# Designing a minibinder for an MmcQ/YjbR family protein

The target is an MmcQ/YjbR family DNA-binding protein from an Oscillospiraceae bacterium.

Target sequence: MTREELEIMILDRYGVRADYPFEDDLETGVFRHTGTGKWFALAMNINAQKLGKCEKMQTSVVNLKCAPEIIESLVGKEPGIYRAYHMNKLHWLTAVLSECTSDILSWLLDISYDLTRGKKKGLSH

Starting binder sequence: EKFDKEEVYRLAERLEKNHNLTDDMKFIIKIARLRLRDDGDDDSEEDIEWFARQLKEFLKELEQ

Co-folded model of the target and the binder:
Amino acid sequence: MTREELEIMILDRYGVRADYPFEDDLETGVFRHTGTGKWFALAMNINAQKLGKCEKMQTSVVNLKCAPEIIESLVGKEPGIYRAYHMNKLHWLTAVLSECTSDILSWLLDISYDLTRGKKKGLSH
Amino acid sequence: EKFDKEEVYRLAERLEKNHNLTDDMKFIIKIARLRLRDDGDDDSEEDIEWFARQLKEFLKELEQ
Repeated sequence: MTREELEIMILDRYGVRADYPFEDDLETGVFRHTGTGKWFALAMNINAQKLGKCEKMQTSVVNLKCAPEIIESLVGKEPGIYRAYHMNKLHWLTAVLSECTSDILSWLLDISYDLTRGKKKGLSH
Repeated sequence: EKFDKEEVYRLAERLEKNHNLTDDMKFIIKIARLRLRDDGDDDSEEDIEWFARQLKEFLKELEQ
């Protein structure tokens, strides 16, 4: 799927548009819960070599929050799923948009969205 | 090990003055600064701690 398709999917599923906090980088978008502002997705372009690939080419990715056991079950087994780049590898994964099916991406998006939703109610613990 | 926002801001400022920063280092620093604006929960604290460790590693690499 493309970056544009990802943005449309997120808007359709959660009613959220990307926030572009960097005036000098319009390719890095943050998707936040409207009430709490907590991140559930970070979309960006990275050099494919950062994922262990041989190619020096930019690739569209999304970082998603995920349970550590799910991350371990996917990395190295599901095409397009990598340990997070630029974020905490214990709690985030990196999905390459061109290598993942929309079904896998929508499933991982739902996981991330749900894991980050209880943040404000996180008066709770 | 300890979460300290002021430490991360100080590390970022010191790094930003270094002319040898790679584009990757610059990107991580700006993500770290943005993440610091999201404070007050357990998940944010672990992420900020991770960024602090990354920034310390960058300083070590550049200042040797």

All structures here are computer models, and every effect on binding is predicted from them rather than measured.

## Round 1: F27M

The template, meaning the best design so far, is initially the starting binder. Its F27, in helix 2, rests against target T28, M44 and H86. Is F27M predicted to favour binding or disfavour it?

Result: Neither, it seems, so the template stays. M27 keeps target M44 and H86 but loses T28, while binder I31 trades target F22 for H86. A flexible nonpolar chain apparently substitutes adequately for the ring.

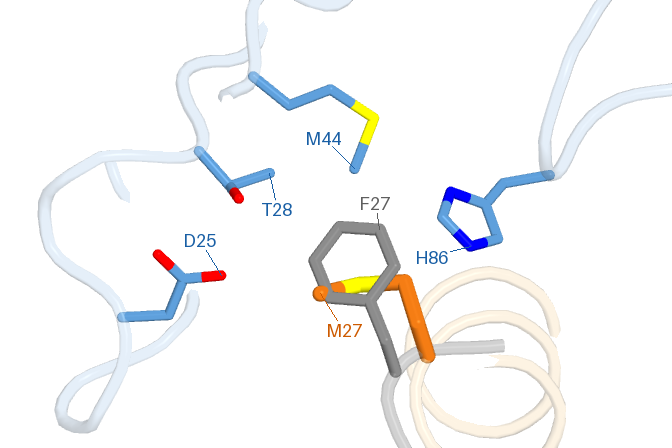
F27M beside target D25, T28, M44 and H86, with the old side chain gray, the new one orange and target residues blue. These views use one predicted model apiece and draw its polar contacts as dashes; only those that persist from model to model count as bonds in the text.

## Round 2: D24N/K30M

In helix 2, binder D24 touches target K50 and Y85 and hydrogen-bonds to Y85 and H86. Binder K30 lies against target F22 and forms a salt bridge with D25. Should I expect D24N/K30M to boost binding?

Result: No, expect a decline. The variant has no reliable modelled pose, so its contacts are unknown. Both swaps remove a charge, which may matter, but their effects cannot be separated.

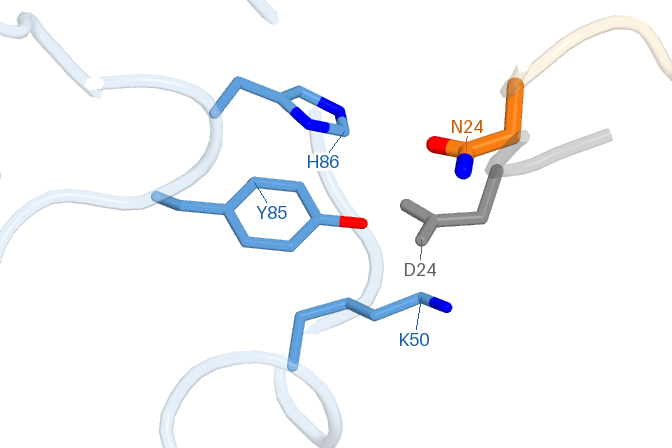
D24N with target K50, Y85 and H86.

## Round 3: R35K/E45P

Binder R35, in helix 2, leans on target W39, while E45, in binder helix 3, makes no lasting target contact. Rank R35K/E45P against the template: which is predicted to bind more strongly?

Result: The variant appears stronger in the model and becomes the template. K35 reaches target M87 and W92 as well as W39. Binder D38 gains packing against target R32 and W39, and binder D42 gains a backbone hydrogen bond to target K38, although binder E46 loses its hydrogen bond to target H91. Lysine may fit better between the tryptophans, and P45, still away from the target, may steady the start of its helix. Neither swap can take sole credit.

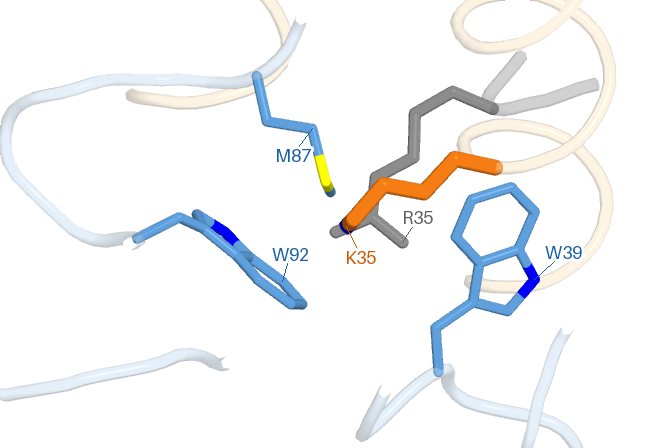
R35K with target W39, M87 and W92.

## Round 4: D39Y/W50L

Binder D39, in helix 2, only grazes target K38. Binder W50, in helix 3, lies across target H86, M87 and N88. I only have budget for variants predicted to improve binding. Does D39Y/W50L qualify?

Result: It doesn't; predicted binding goes down. Y39 finds no steady partner, and L50 retains only target N88. Binder D43 gains a salt bridge to target K38, but binder D42 loses its backbone bond there. Leucine is probably too small to cover this target loop, though D39Y may contribute.

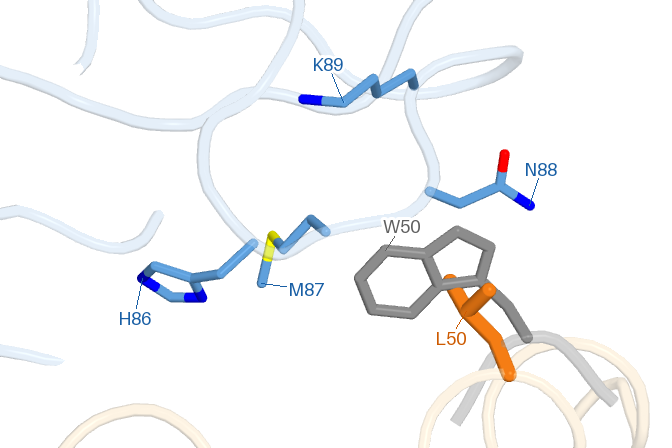
W50L with target H86, M87, N88 and K89.

## Round 5: D42L

D42, in the binder loop between helices 2 and 3, holds target K38 through a salt bridge, packing and a backbone hydrogen bond. Would you expect D42L to loosen the binder's hold?

Result: Yes, the predicted hold loosens. L42 makes no stable target contact, binder K35 loses target M87 and W92, and binder D38 stops packing against target R32. Leucine cannot pair with lysine's charge, and losing that anchor probably unsettles nearby contacts.

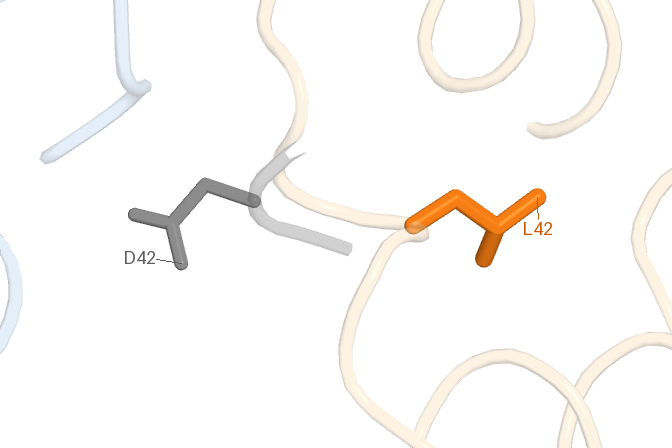
D42L, with the old binder laid onto the new pose and no target residue close enough to draw.

## Round 6: K30Y/D38L

In helix 2, binder K30 touches target F22 and pairs with target D25 and the binder's own D24. Binder D38 sits against target R32 and W39, with a salt bridge to the first and a hydrogen bond to the second. True or false: K30Y/D38L would outperform the template in predicted binding.

Result: False, it is predicted to underperform by a wide margin. No dependable pose emerges. Neither replacement can form a salt bridge, a plausible cause that cannot be pinned on one swap.

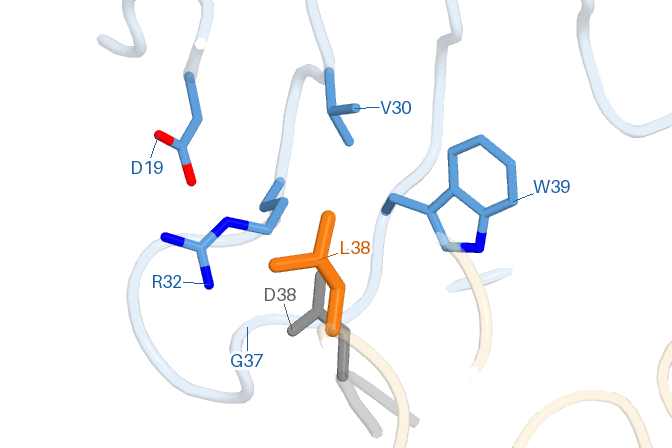
D38L with target D19, V30, R32, G37 and W39.

## Round 7: I31L/F51L

Binder I31, in helix 2, nestles among target F22, W39 and L42. Binder F51, in helix 3, just brushes target H86. Is I31L/F51L predicted to favour binding or disfavour it?

Result: The prediction is that it disfavours binding. L31 keeps those partners and adds target H86, while L51 has no steady contact. Binder K35 loses target W92, and binder D42 loses its packing and backbone bond with target K38. Either change of shape might shift the binder enough to disturb these contacts.

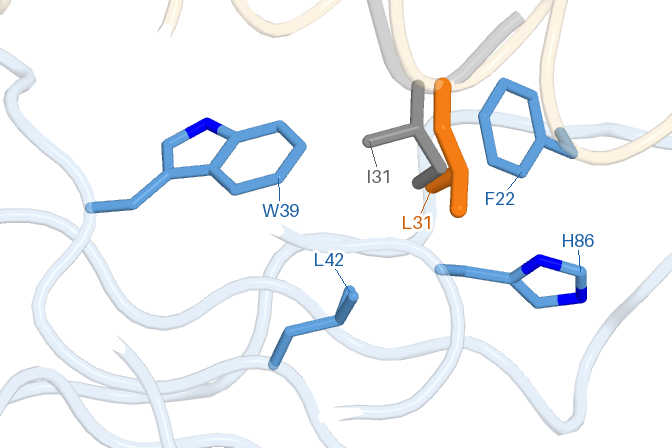
I31L with target F22, W39, L42 and H86.

## Round 8: K35M/D42L

K35, in binder helix 2, contacts target W39, M87 and W92, and D42, in the binder loop, grips target K38. Should I expect K35M/D42L to boost binding?

Result: No, expect a decline. The modelled pose is too uncertain to reveal contacts. D42L is already unfavourable alone, so this round says little about K35M.

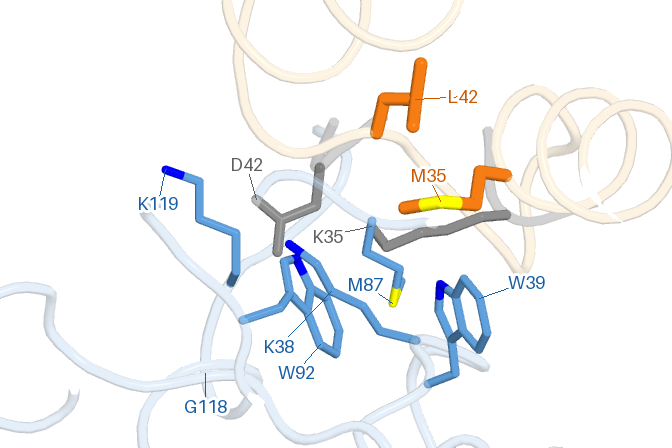
K35M/D42L with target residues including K38, W39, M87 and W92.

## Round 9: D24Y/I31W/E46S

In helix 2, binder D24 now forms a salt bridge with target K50 and a hydrogen bond with Y85, while binder I31 meets target F22, W39 and L42. In helix 3, binder E46 rests on target H91. Rank D24Y/I31W/E46S against the template: which is predicted to bind more strongly?

Result: The template is predicted to bind more strongly. W31 adds target T28, V30, M44 and H86, but binder F27 loses target T28 and M44, and binder K30 loses target D25. Y24 merely lies against target Y85, and S46 skims N88 and H91. The bulky tryptophan may displace its neighbour, and lost polar bonds may outweigh the added packing.

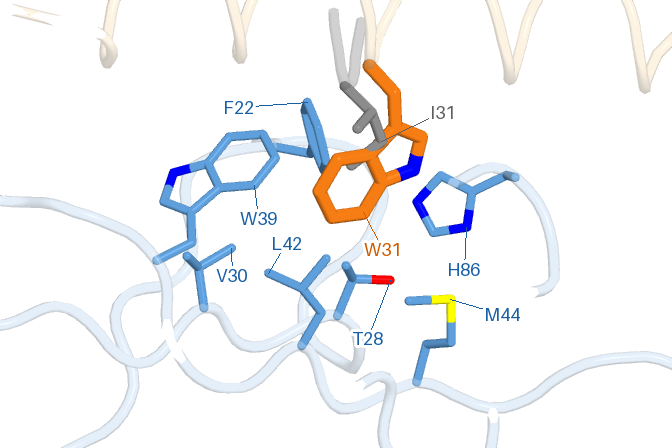
I31W with target F22, T28, V30, W39, L42, M44 and H86.

## Round 10: D24T/K30F

Binder D24 bonds to target K50 and Y85, and binder K30 contacts target F22 and D25. The two also pair with each other along helix 2. With a budget only for predicted improvements, does D24T/K30F qualify?

Result: It doesn't; predicted binding falls sharply. The binder cannot be placed with confidence. As in round 2, both charges disappear, suggesting that at least one helps to position this end of the helix.

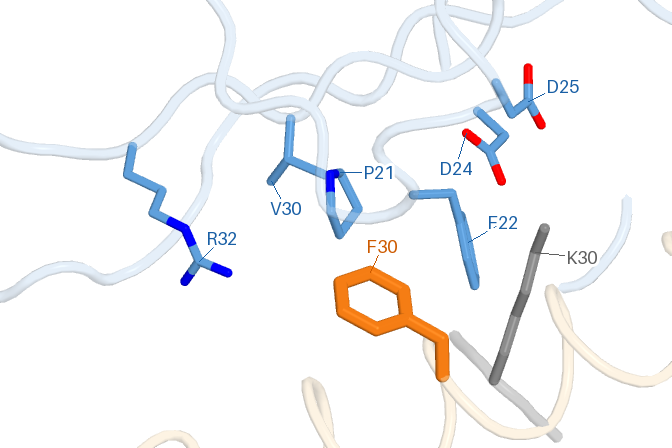
K30F with target P21, F22, D24, D25, V30 and R32.

## Round 11: F27M

In the template carrying R35K/E45P, F27 of helix 2 still touches target T28, M44 and H86. Would you expect F27M to loosen this binder's hold?

Result: No, the predicted hold tightens greatly, and the variant becomes the template. M27 meets target F22, T28 and H86. Binder I31 exchanges target L42 for H86, and binder K30 loses its salt bridge to target D25. These contacts do not explain so large a gain. The same swap is neutral in round 1, so its value appears to depend on R35K/E45P, perhaps because methionine adapts to a differently seated helix.

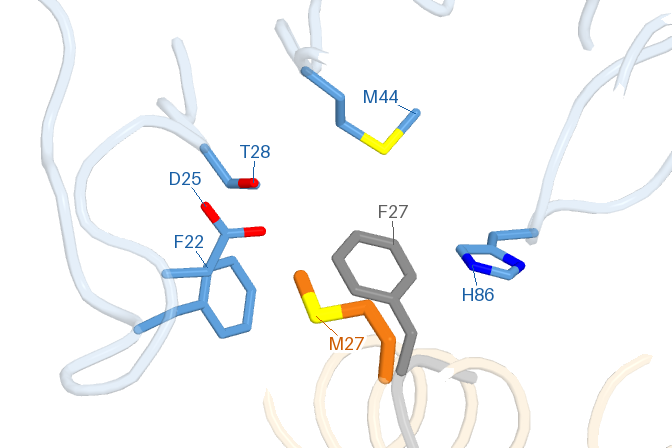
F27M with target F22, D25, T28, M44 and H86.

## Round 12: I28T/D41E/S44D

Binder I28, in helix 2, leans on target H86. In the binder loop, D41 has no steady target partner and S44 scarcely reaches target K65. True or false: I28T/D41E/S44D would outperform the template in predicted binding.

Result: True, it is predicted to do better, and all three swaps enter the template. Binder T28 hydrogen-bonds to target H86, D44 forms salt bridges with target K38 and K65, and E41 remains unengaged. Binder I31 regains target L42, while M27 moves from target F22 and T28 to D25. The new polar bonds plausibly explain the gain, though no swap is tested alone.

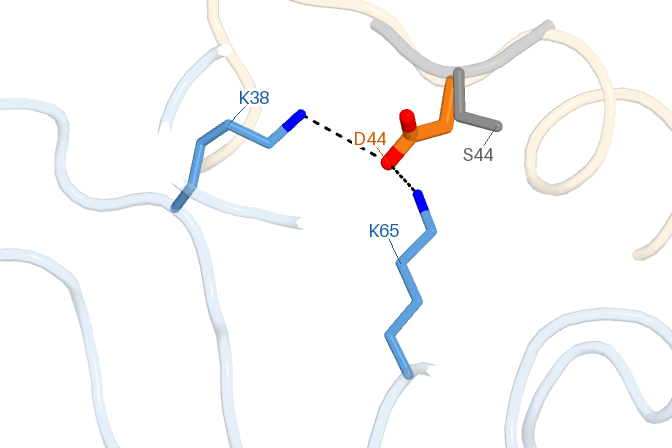
S44D with target K38 and K65.

## Round 13: V8A/D42A

Binder V8, in helix 1, has no regular target contact, while loop residue D42 packs and bonds with target K38. Is V8A/D42A predicted to favour binding or disfavour it?

Result: It strongly disfavours binding in the model. A8 stays off the target, A42 only grazes target K120, and binder D24 loses target Y85. Binder M27 and K30 gain contacts, evidently without compensating. Losing the acid at 42 probably hurts, as in round 5, and V8A might also weaken the binder's fold.

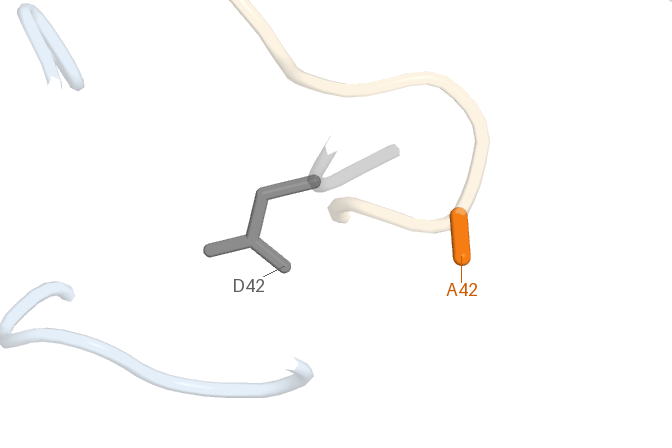
D42A, with the old binder laid onto the new pose and no target residue near enough to draw.

## Round 14: K35M

Binder K35, in helix 2, lies against target W39, M87 and W92. Should I expect K35M alone to boost binding?

Result: No, expect a steep decline. M35 keeps both tryptophans but loses M87. Target W39 also loses its packing with binder L34 and its hydrogen bond to binder D38. Methionine resembles lysine in length but is uncharged, so an attraction between the positive charge and the aromatic rings may be what is missing.

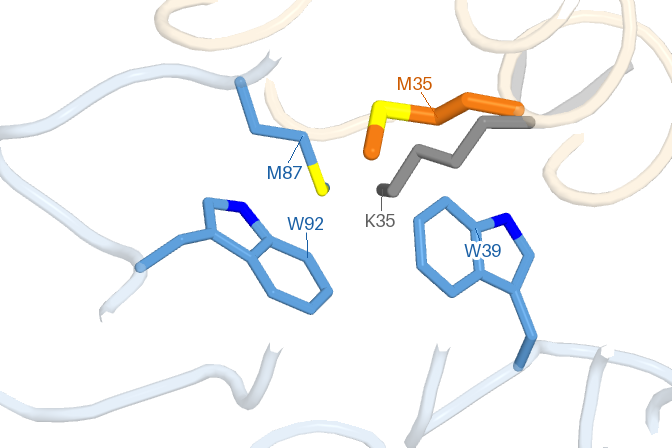
K35M with target W39, M87 and W92.

## Round 15: L34A/K35M

In helix 2, binder L34 covers target P21, F22 and W39, and binder K35 meets target W39, M87 and W92. Rank L34A/K35M against the template: which is predicted to bind more strongly?

Result: The template has the stronger predicted binding. A34 loses target P21, while M35 keeps all of lysine's packing partners. Binder D38 again loses its hydrogen bond to target W39. The decline is milder than with K35M alone, perhaps because binder E46 and D47 gain salt bridges to target K65.

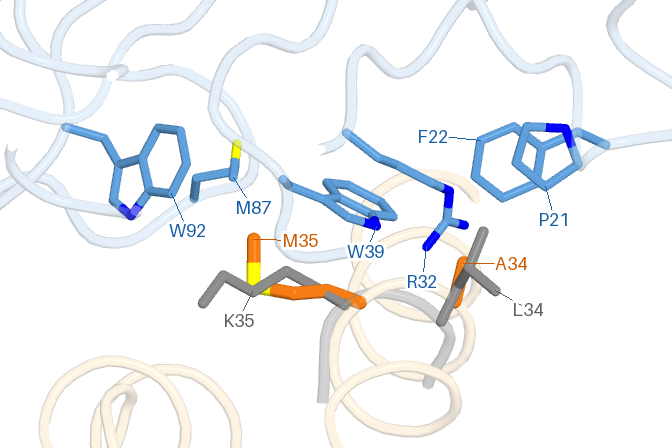
L34A/K35M with target P21, F22, R32, W39, M87 and W92.

## Round 16: R10A/K35M/F51Y

Binder R10, in helix 1, has no lasting target contact. Binder K35, in helix 2, touches target W39, M87 and W92, and binder F51, in helix 3, brushes target H86. If I can only afford predicted improvements, does R10A/K35M/F51Y qualify?

Result: It doesn't; predicted binding drops a long way. A10 stays clear of the target, M35 retains lysine's partners, and Y51 hydrogen-bonds to the backbone of target H86. Binder E46 and D47 lose hydrogen bonds to target N88 and W92, respectively. The missing charge at 35 is again a likely cause, though the other swaps may contribute.

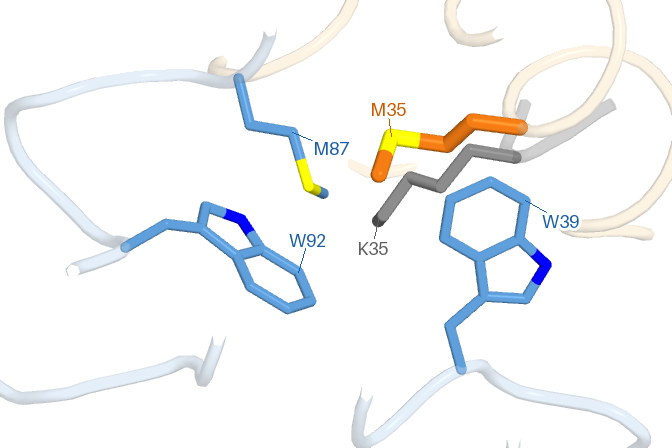
K35M with target W39, M87 and W92.

## Round 17: K30R/D39V/D44G

In helix 2, binder K30 touches target F22 and pairs with binder D24, while binder D39 skims target K38. In the binder loop, D44 bridges target K38 and K65. Would you expect K30R/D39V/D44G to loosen the hold?

Result: Yes, the predicted hold loosens greatly. R30 preserves lysine's contacts, but neither V39 nor G44 engages the target. Binder D38 loses packing with target R32, and binder D42 its backbone bond to target K38. Removing acids near the target's lysines is the likeliest cause, perhaps compounded by glycine's flexibility.

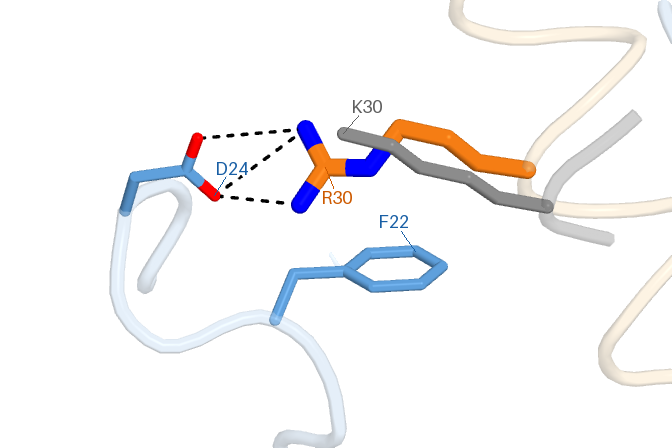
K30R with target F22 and D24.

## What this target wants from a binder

The best design comes from round 12. It carries F27M/I28T/R35K/D41E/S44D/E45P and is predicted to bind far better than the starting binder.

Final binder sequence: EKFDKEEVYRLAERLEKNHNLTDDMKMTIKIARLKLRDDGEDDDPEDIEWFARQLKEFLKELEQ

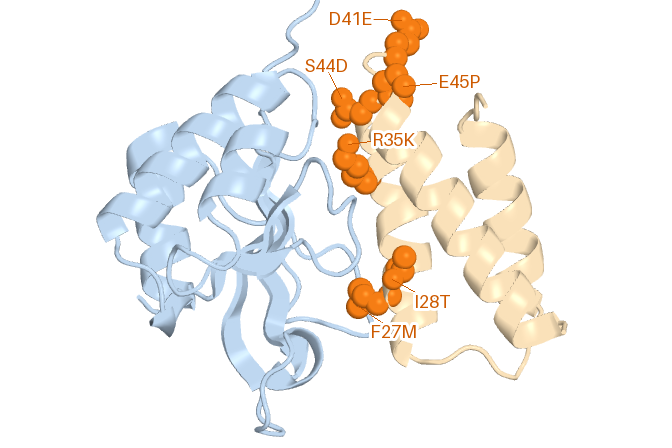
The final complex, with the target pale blue, the binder pale orange and side chains that differ from the start as orange spheres.

The predictions favour medium-sized nonpolar side chains along binder helix 2, where M27, I31 and L34 together cover target P21, F22, W39, L42 and H86. At binder position 35 they favour lysine, set against target W39, M87 and W92. In helix 3, the broad ring of binder W50 spans the target loop from H86 to K89.

Around this core, the predictions favour matched polar partners: binder D24 with target K50 and Y85, binder T28 with target H86, and binder D38 with target R32 and W39. They also favour an acidic binder loop, with D42 meeting target K38 and D44 meeting both K38 and K65.

The clearest swaps to avoid are K35M and D42L, each unfavourable alone in the models. Combined swaps also argue, less directly, against shrinking binder W50, enlarging I31, neutralising D24 and K30 together, or removing the acids at 38 and 44. Extra contacts do not guarantee better predicted binding, and a swap that is neutral in one template can be worth retesting in another.